The binder, an antibody Fv, covers a patch of β-strands and adjoining loops on a cupin domain-containing protein from Hyphomicrobiales. The surface mixes charged side chains with hydrophobic ones and exposed backbone.

Target sequence: MIGSQEAGCEQSCIPALNAIDGWQRAARLAAESRGNGARTGAVFITDKEPSIDMVTEYPSIRIVSPTAFDAGTAQTPGSVRLAAVAPQLGIQSAIWGGLFEVMPGASTGIHHHGEQQTIAYVLSGTCKVRWGVRGEYAASAKAGDFIHVPAFLPHMEINPSDSEPFHWVVVRSTPTPIVVNLPDHTWP

Starting design: VH: EVQLVESGGGLVQPGGSLRLSCAASGFTLRNSDIHWVRQAPGKGLEWVAYIYTFSGETSYADSVKGRFTISADTSKNTAYLQMNSLRAEDTAVYYCAREGKLYEPYYSADAIDYWGQGTLVTVSS VL: DIQMTQSPSSLSASVGDRVTITCRASQSVDNFLAWYQQKPGKAPKLLIYSASRLYSGVPSRFSGSRSGTDFTLTISSLQPEDFATYYCQQDLKWPYTFGQGTKVEIK

Predicted structure:
Amino acid sequence: MIGSQEAGCEQSCIPALNAIDGWQRAARLAAESRGNGARTGAVFITDKEPSIDMVTEYPSIRIVSPTAFDAGTAQTPGSVRLAAVAPQLGIQSAIWGGLFEVMPGASTGIHHHGEQQTIAYVLSGTCKVRWGVRGEYAASAKAGDFIHVPAFLPHMEINPSDSEPFHWVVVRSTPTPIVVNLPDHTWP
Amino acid sequence: EVQLVESGGGLVQPGGSLRLSCAASGFTLRNSDIHWVRQAPGKGLEWVAYIYTFSGETSYADSVKGRFTISADTSKNTAYLQMNSLRAEDTAVYYCAREGKLYEPYYSADAIDYWGQGTLVTVSS
Amino acid sequence: DIQMTQSPSSLSASVGDRVTITCRASQSVDNFLAWYQQKPGKAPKLLIYSASRLYSGVPSRFSGSRSGTDFTLTISSLQPEDFATYYCQQDLKWPYTFGQGTKVEIK
């Protein structure tokens, strides 16, 4: 939820001039590619409107509401991962974004994310995290904490509450989530 | 220097109420994990309650759930334990304790690292 | 609730002895386990966290280890100041729970 800013709205408009300039350049290029015999030729007044597709070729902000989150991600029993910024929502991005929930009393298995790095932000609840090649480190992550998980690092998330779930925002460094589950005996 | 000073203990009748205070100094309660742990005379330690002051998240032992309320006032740097419907088995020394981040340059961990001196609560008719 | 069972309930030992205290969890607590020392009339003090990590300022004669759900606190060479009661505590799941304590008496 990002609706915390209520005052001091600064309208940093995407410059309408940039959009106009891009539209005019596209029209001129279209005229040139059709050759000089076309009405759309050297005249910048071609009435061939840029298609909506040409407008969508410019970068744009995508706002993804919770009703559009996608549950078709890889899942681990006891947890739910929802994609918000991912290719299956039609968003071309170098990074992945979503939400992660671990149910009361549940834990993930031991896993890592391959070459993918993860940043998480805890929205609510407490997560006990265990990590390391031998599972030798342990700490709590709580609401307001950021978490960085390096590439290839084995880790596990554990919900210490039998009554409350925990939630975090998750960002991954590549477009498609990687989850490599490890056997329970990976750690002593 | 980190210090936790409990106060507000005393003698109270069964069914009564008492409010304990835990004044913190040497650190801020703003983003702190605070525990109450009690010890009945001659007995072991029993965890009672927890608050994470950033979010207001709490947790309670089953033996006190519904009767005790942990809270904090970060402007006064003080945590509290409101104890209602007191019973004889609530008689104990009550410790306020901080769970700290046990940071080394390359990782973090946490555990209860500082304890107050305790305040005695006696529930007797 | 996760029950923590300490063994023995008490022991007597001489200065210089190796002392071992065991704590068993009723279910896995991974390495979310701490050890505390409490001297008579005083608040507890943290010795070991994360099952085996030594807290800053704690003498190196103290160590902790884990095998499954069994945890061990070892004092390699008992000193007169080690007379105390020792508690294990799991901090994986709510409610946090302590062992019943092990009293160490110096002969």

Residues are numbered sequentially along each chain, not by an antibody scheme. All structures and outcomes here are computed rather than measured, and each change in binding reflects how a model judges that variant's predicted interface. Every trial applies one or more swaps to the incumbent, the best design so far, and is compared with it.

## Trial 1: light-chain F32Y+L92I

Light-chain F32 in CDR-L1 lies against target K128, R130 and A138, while L92 in CDR-L3 meets target K128 and I158. Adding a hydroxyl to the first and moving the branch point of the second is predicted to impair binding, so the starting design stays. The variant cannot be placed reliably on the target, which leaves no contacts to interpret, and either swap could be responsible.

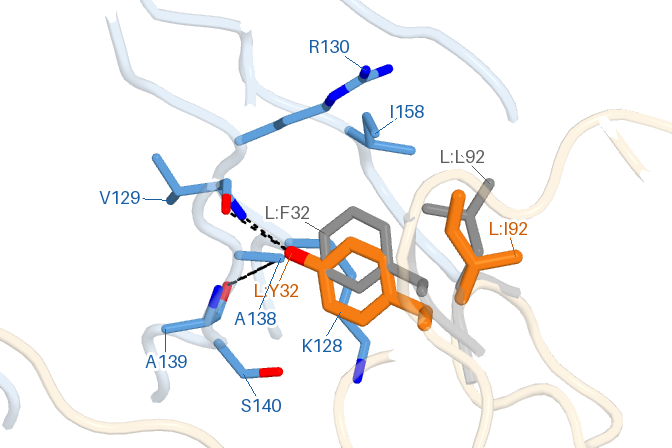
Light-chain F32Y+L92I near target K128, R130, A138 and I158, with old side chains in gray, new ones in orange and target residues in blue. Each close-up shows one of several predicted models, with close polar atoms joined by dashes; a bond that most other predictions lack is treated as absent in the text.

## Trial 2: heavy-chain Y52K

Heavy-chain Y52 in CDR-H2 rests on target K142 and A143 and hydrogen-bonds to the A143 backbone. With lysine here, the design ranks far worse and is dropped. The model finds no dependable binding arrangement. Plausibly the swap both removes a ring that supports target K142 and puts a repelling positive charge beside it.

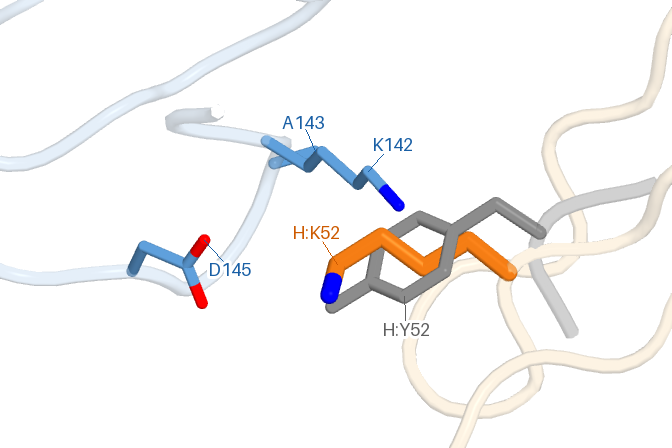
Heavy-chain Y52K beside target K142, A143 and D145.

## Trial 3: heavy-chain S55D

Heavy-chain S55, also in CDR-H2, only grazes target A143. Aspartate leaves predicted binding about the same, and serine stays. The new side chain brushes target C13 and A143, while packing is lost between heavy-chain E57 and target G125, and between heavy-chain D110 and target A139. The added charge seems to find no partner.

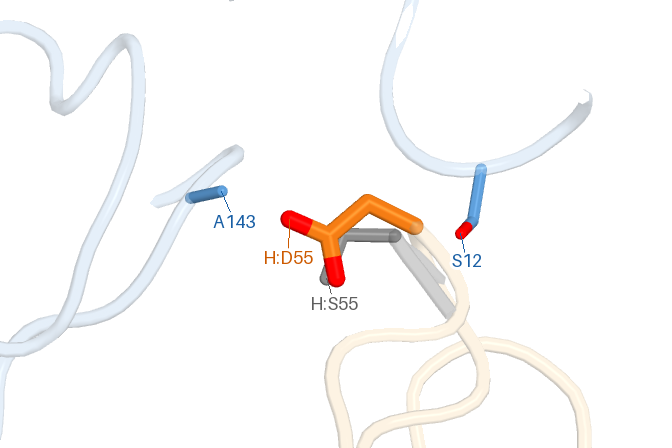
Heavy-chain S55D near target S12 and A143, with the old binder laid onto the new pose.

## Trial 4: heavy-chain E57H

In CDR-H2, heavy-chain E57 sits against target G125 and hydrogen-bonds to T126. The modelled interaction gets weaker with histidine, so the swap is discarded. Histidine makes no consistent contact with the target, suggesting that its ring is a poor substitute for a flexible acidic side chain here.

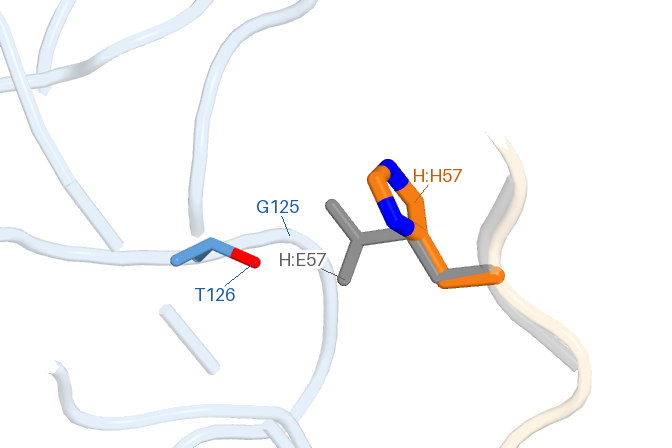
Heavy-chain E57H near target G125 and T126, with the old binder superimposed on the new pose.

## Trial 5: heavy-chain D110T

Heavy-chain D110 in CDR-H3 packs against target A139 and S140, hydrogen-bonding to both the backbone and the side chain of S140. Threonine is predicted to diminish binding and is not kept. Both hydrogen bonds survive, and light-chain K93 gains a salt bridge to target D162, but the packing at position 110 disappears. Aspartate's shape or charge therefore seems to matter beyond those two bonds.

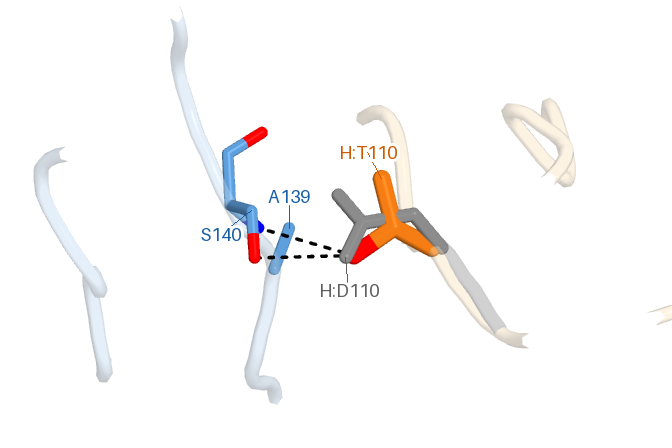
Heavy-chain D110T at target A139 and S140, with the old binder laid onto the new pose.

## Trial 6: light-chain S50Y

Light-chain S50 in CDR-L2 makes only glancing contact with target A138. The tyrosine variant is predicted to bind better and becomes the incumbent.

The ring lies along target E136, Y137 and A138, and the residue hydrogen-bonds to target R130 and the G135 backbone. Tyrosine probably fills space that serine leaves empty while carrying a hydroxyl out to new partners. The pose also shifts: heavy-chain S108 and A109 form backbone-to-backbone hydrogen bonds with target A138, and S108 meets target Y137. In exchange, heavy-chain E99 loses its salt bridge to target K142, and heavy-chain Y107 and D110 lose some packing.

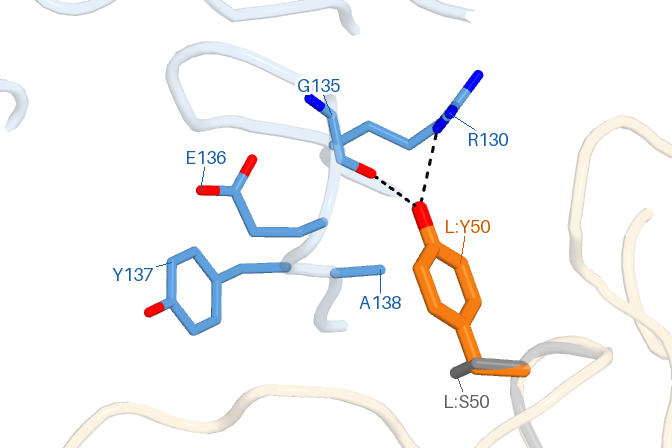
Light-chain S50Y with target R130 and G135 through A138, with the old binder overlaid on the new pose.

## Trial 7: heavy-chain S55H+E57Y

In the new incumbent, heavy-chain S55 skims target A143, and heavy-chain E57 hydrogen-bonds to the backbone of target G125. Putting rings at both positions ranks worse, and the pair is dropped. The histidine packs against target A143 and the tyrosine against T126, but the G125 bond is gone, as is the contact of heavy-chain S108 with target Y137. Losing the acid may be the cost, as in trial 4, though the two swaps cannot be separated.

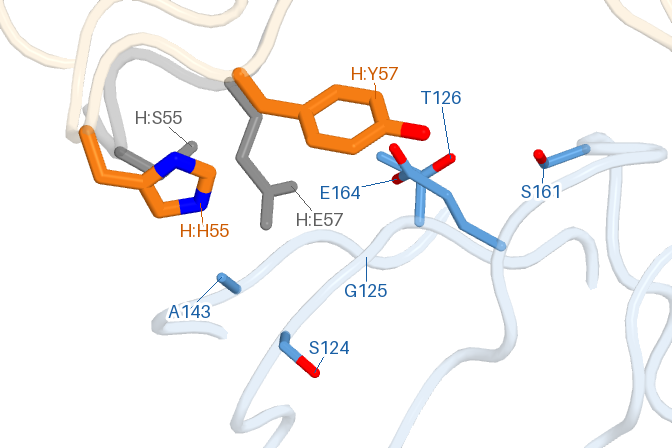
Heavy-chain S55H+E57Y near target S124, G125, T126 and A143.

## Trial 8: heavy-chain Y107W + light-chain F32Y

Heavy-chain Y107 in CDR-H3 lightly brushes target W131, A138 and A139, while light-chain F32 nestles among target K128, R130, A138 and I158. Enlarging both side chains is predicted to impair binding, so neither swap is retained. In a shifted pose, the tryptophan reaches target Y137 as heavy-chain S108 leaves it, and light-chain Y32 keeps only target K128 and R130. Both variants containing F32Y have fared worse, hinting that the hydroxyl fits badly, but neither tests it alone.

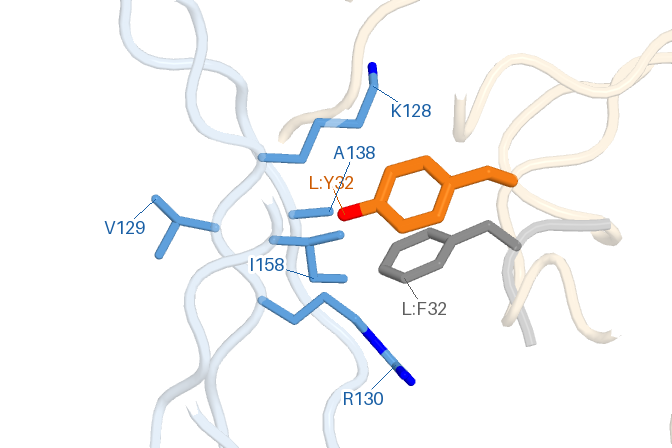
Light-chain F32Y among target K128, R130, A138 and I158.

## Trial 9: heavy-chain D33S

Heavy-chain D33 in CDR-H1 lies against target K142 and forms a salt bridge with it. Serine makes little difference to the modelled interaction, and the incumbent stands. The serine hydrogen-bonds to target K142, the pose moves, and heavy-chain E99 regains its salt bridge to that lysine. One acid apparently covers for the other.

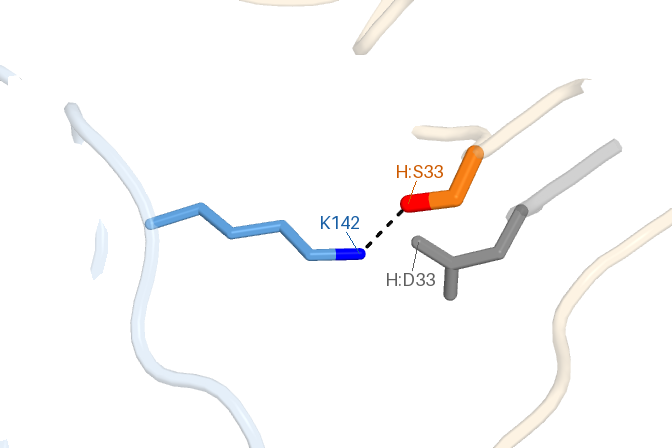
Heavy-chain D33S beside target K142.

## Trial 10: heavy-chain E57D

This swap shortens heavy-chain E57, which bonds to the backbone of target G125, by one carbon. The variant ranks about the same, so glutamate remains. Aspartate loses the hydrogen bond and only just reaches target G125 and A143. Taken with the histidine and tyrosine variants, this suggests that negative charge, or the absence of a bulky ring, matters more than that particular bond.

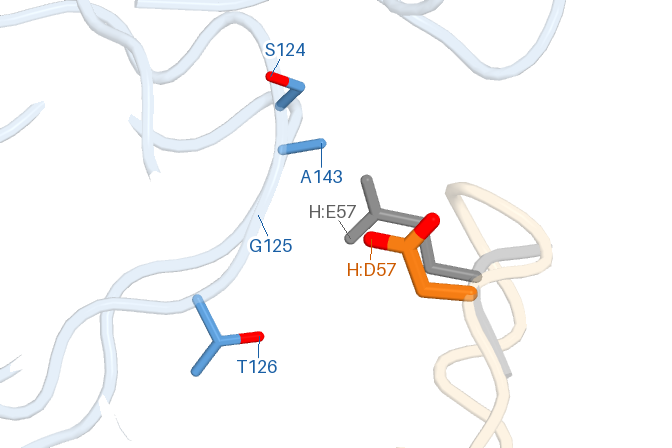
Heavy-chain E57D near target S124, G125, T126 and A143.

## Trial 11: heavy-chain A111I + light-chain Y50S

Heavy-chain A111 in CDR-H3 has no lasting contact with the target, whereas light-chain Y50 engages target R130 and G135 through A138. The double swap is predicted to bind far worse and is rejected. The pose changes, and neither new residue holds on to the target. Given trial 6, losing the tyrosine probably explains part of the drop, and the bulkier isoleucine may add to it by disturbing CDR-H3.

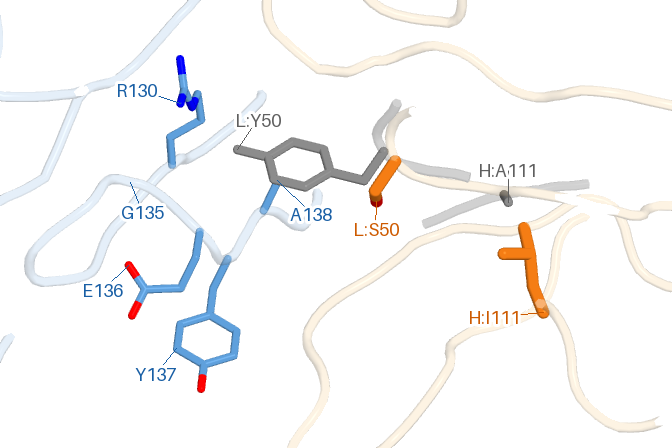
Heavy-chain A111I + light-chain Y50S with target R130 and G135 through A138.

## Trial 12: light-chain R53Y

Light-chain R53 in CDR-L2 hydrogen-bonds to the backbone of target E136. Tyrosine is predicted to boost binding, and it joins light-chain Y50 in the incumbent. It bonds to the same backbone, while heavy-chain S108 loses its packing against target Y137 and heavy-chain A109 its bond to target A138. These contacts do not explain the gain. A less flexible side chain, or less positive charge facing the region around target R130, might help.

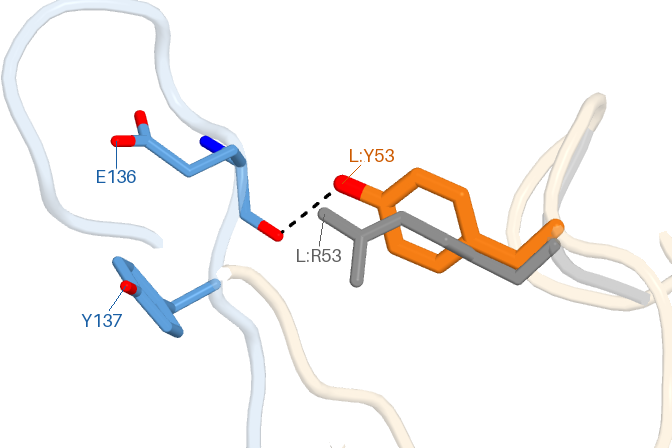
Light-chain R53Y beside target E136 and Y137.

## Trial 13: heavy-chain Y107I

Heavy-chain Y107 now rests against target E136. With isoleucine the modelled interaction weakens, so tyrosine is kept. The new residue merely grazes target Y137. Elsewhere, heavy-chain A109 and light-chain Y50 recover contacts, while light-chain K93 loses a bond to the backbone of target G105. A short, branched side chain probably lacks the ring's reach.

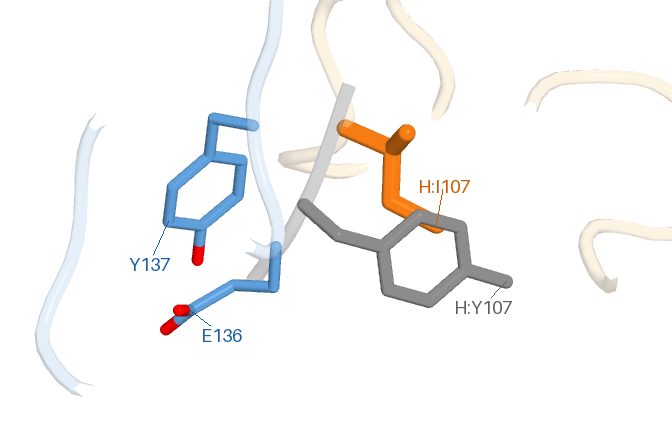
Heavy-chain Y107I near target E136 and Y137.

## Trial 14: heavy-chain Y106Q+S108R

Both of these CDR-H3 residues hydrogen-bond through their backbones, Y106 to target Y137 and S108 to target A138. Predicted binding is essentially unchanged by the pair, which is not carried forward. Glutamine still bonds to target Y137 and arginine preserves the backbone pairing, although heavy-chain K101 and Y107 lose their contacts with target S140 and E136, respectively. Reliance on the main chain may be why such different side chains are tolerated.

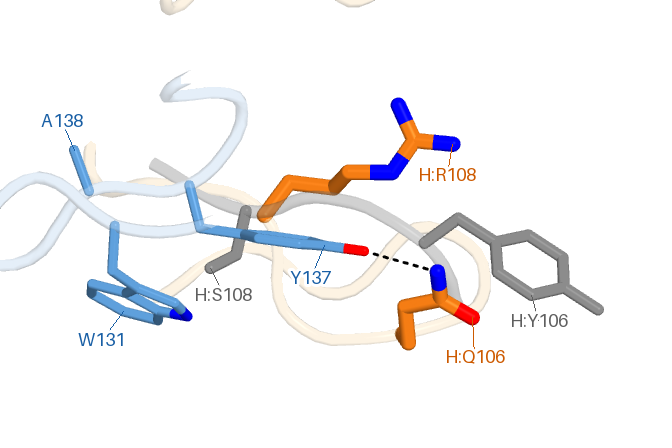
Heavy-chain Y106Q+S108R with target W131, Y137 and A138.

## Trial 15: heavy-chain G100E + light-chain D30F

Heavy-chain G100 in CDR-H3 makes no stable contact with the target, and light-chain D30 in CDR-L1 packs against target R130 in a salt bridge. Together the swaps are predicted to improve binding, and both enter the incumbent. The phenylalanine gives up the salt bridge but spreads across target R130, M156 and I158, while the glutamate finds no steady partner on the target. Covering this hydrophobic patch is a plausible reason, but neither swap is tested alone, and the glutamate could act indirectly.

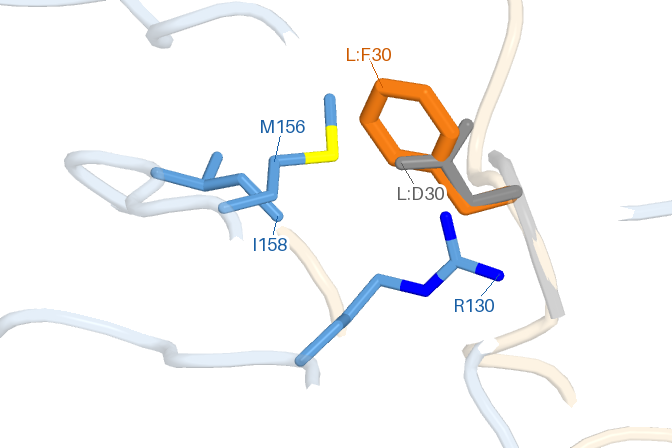
Light-chain D30F with target R130, M156 and I158.

## What the target favors

The best design carries heavy-chain G100E and light-chain D30F+S50Y+R53Y. It ranks far better than the start, and its interface is predicted with confidence.

Final design: VH: EVQLVESGGGLVQPGGSLRLSCAASGFTLRNSDIHWVRQAPGKGLEWVAYIYTFSGETSYADSVKGRFTISADTSKNTAYLQMNSLRAEDTAVYYCAREEKLYEPYYSADAIDYWGQGTLVTVSS VL: DIQMTQSPSSLSASVGDRVTITCRASQSVFNFLAWYQQKPGKAPKLLIYYASYLYSGVPSRFSGSRSGTDFTLTISSLQPEDFATYYCQQDLKWPYTFGQGTKVEIK

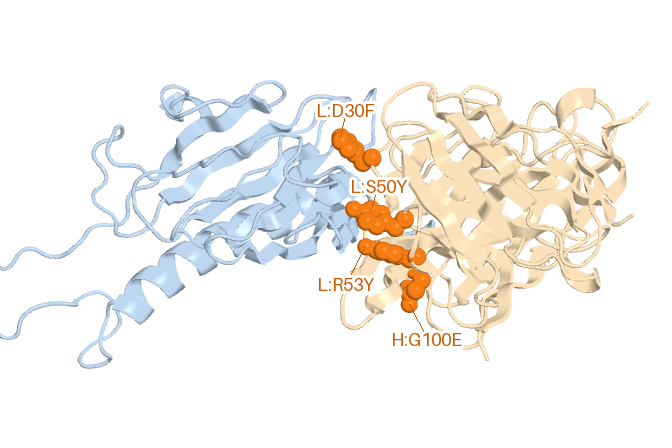
The whole final complex, with the target in pale blue, the binder in pale orange and side chains that differ from the start as orange spheres.

On the light chain, the predictions favor aromatic side chains. Tyrosines at 50 and 53, facing the stretch around target E136, each have support from a single swap. Phenylalanines at 30 and 32 cover target R130 and I158, though the evidence for them comes from paired swaps. CDR-L3 adds hydrogen bonds to target K128 and P160.

On the heavy chain, they favor tyrosine at 52 against target K142, with an acid nearby to pair with that lysine. They also favor an acid at 57, tyrosine at 107 and aspartate at 110 against target S140. Positions 33, 55, 106 and 108 tolerate some change.

The swaps to avoid are heavy-chain Y52K, E57H, Y107I and D110T and a return to serine at light-chain 50, with light-chain F32Y also suspect. Overall, the predictions favor rings that lie along the target's surface and hydrogen bonds to its exposed backbone, while an individual salt bridge can be dispensable.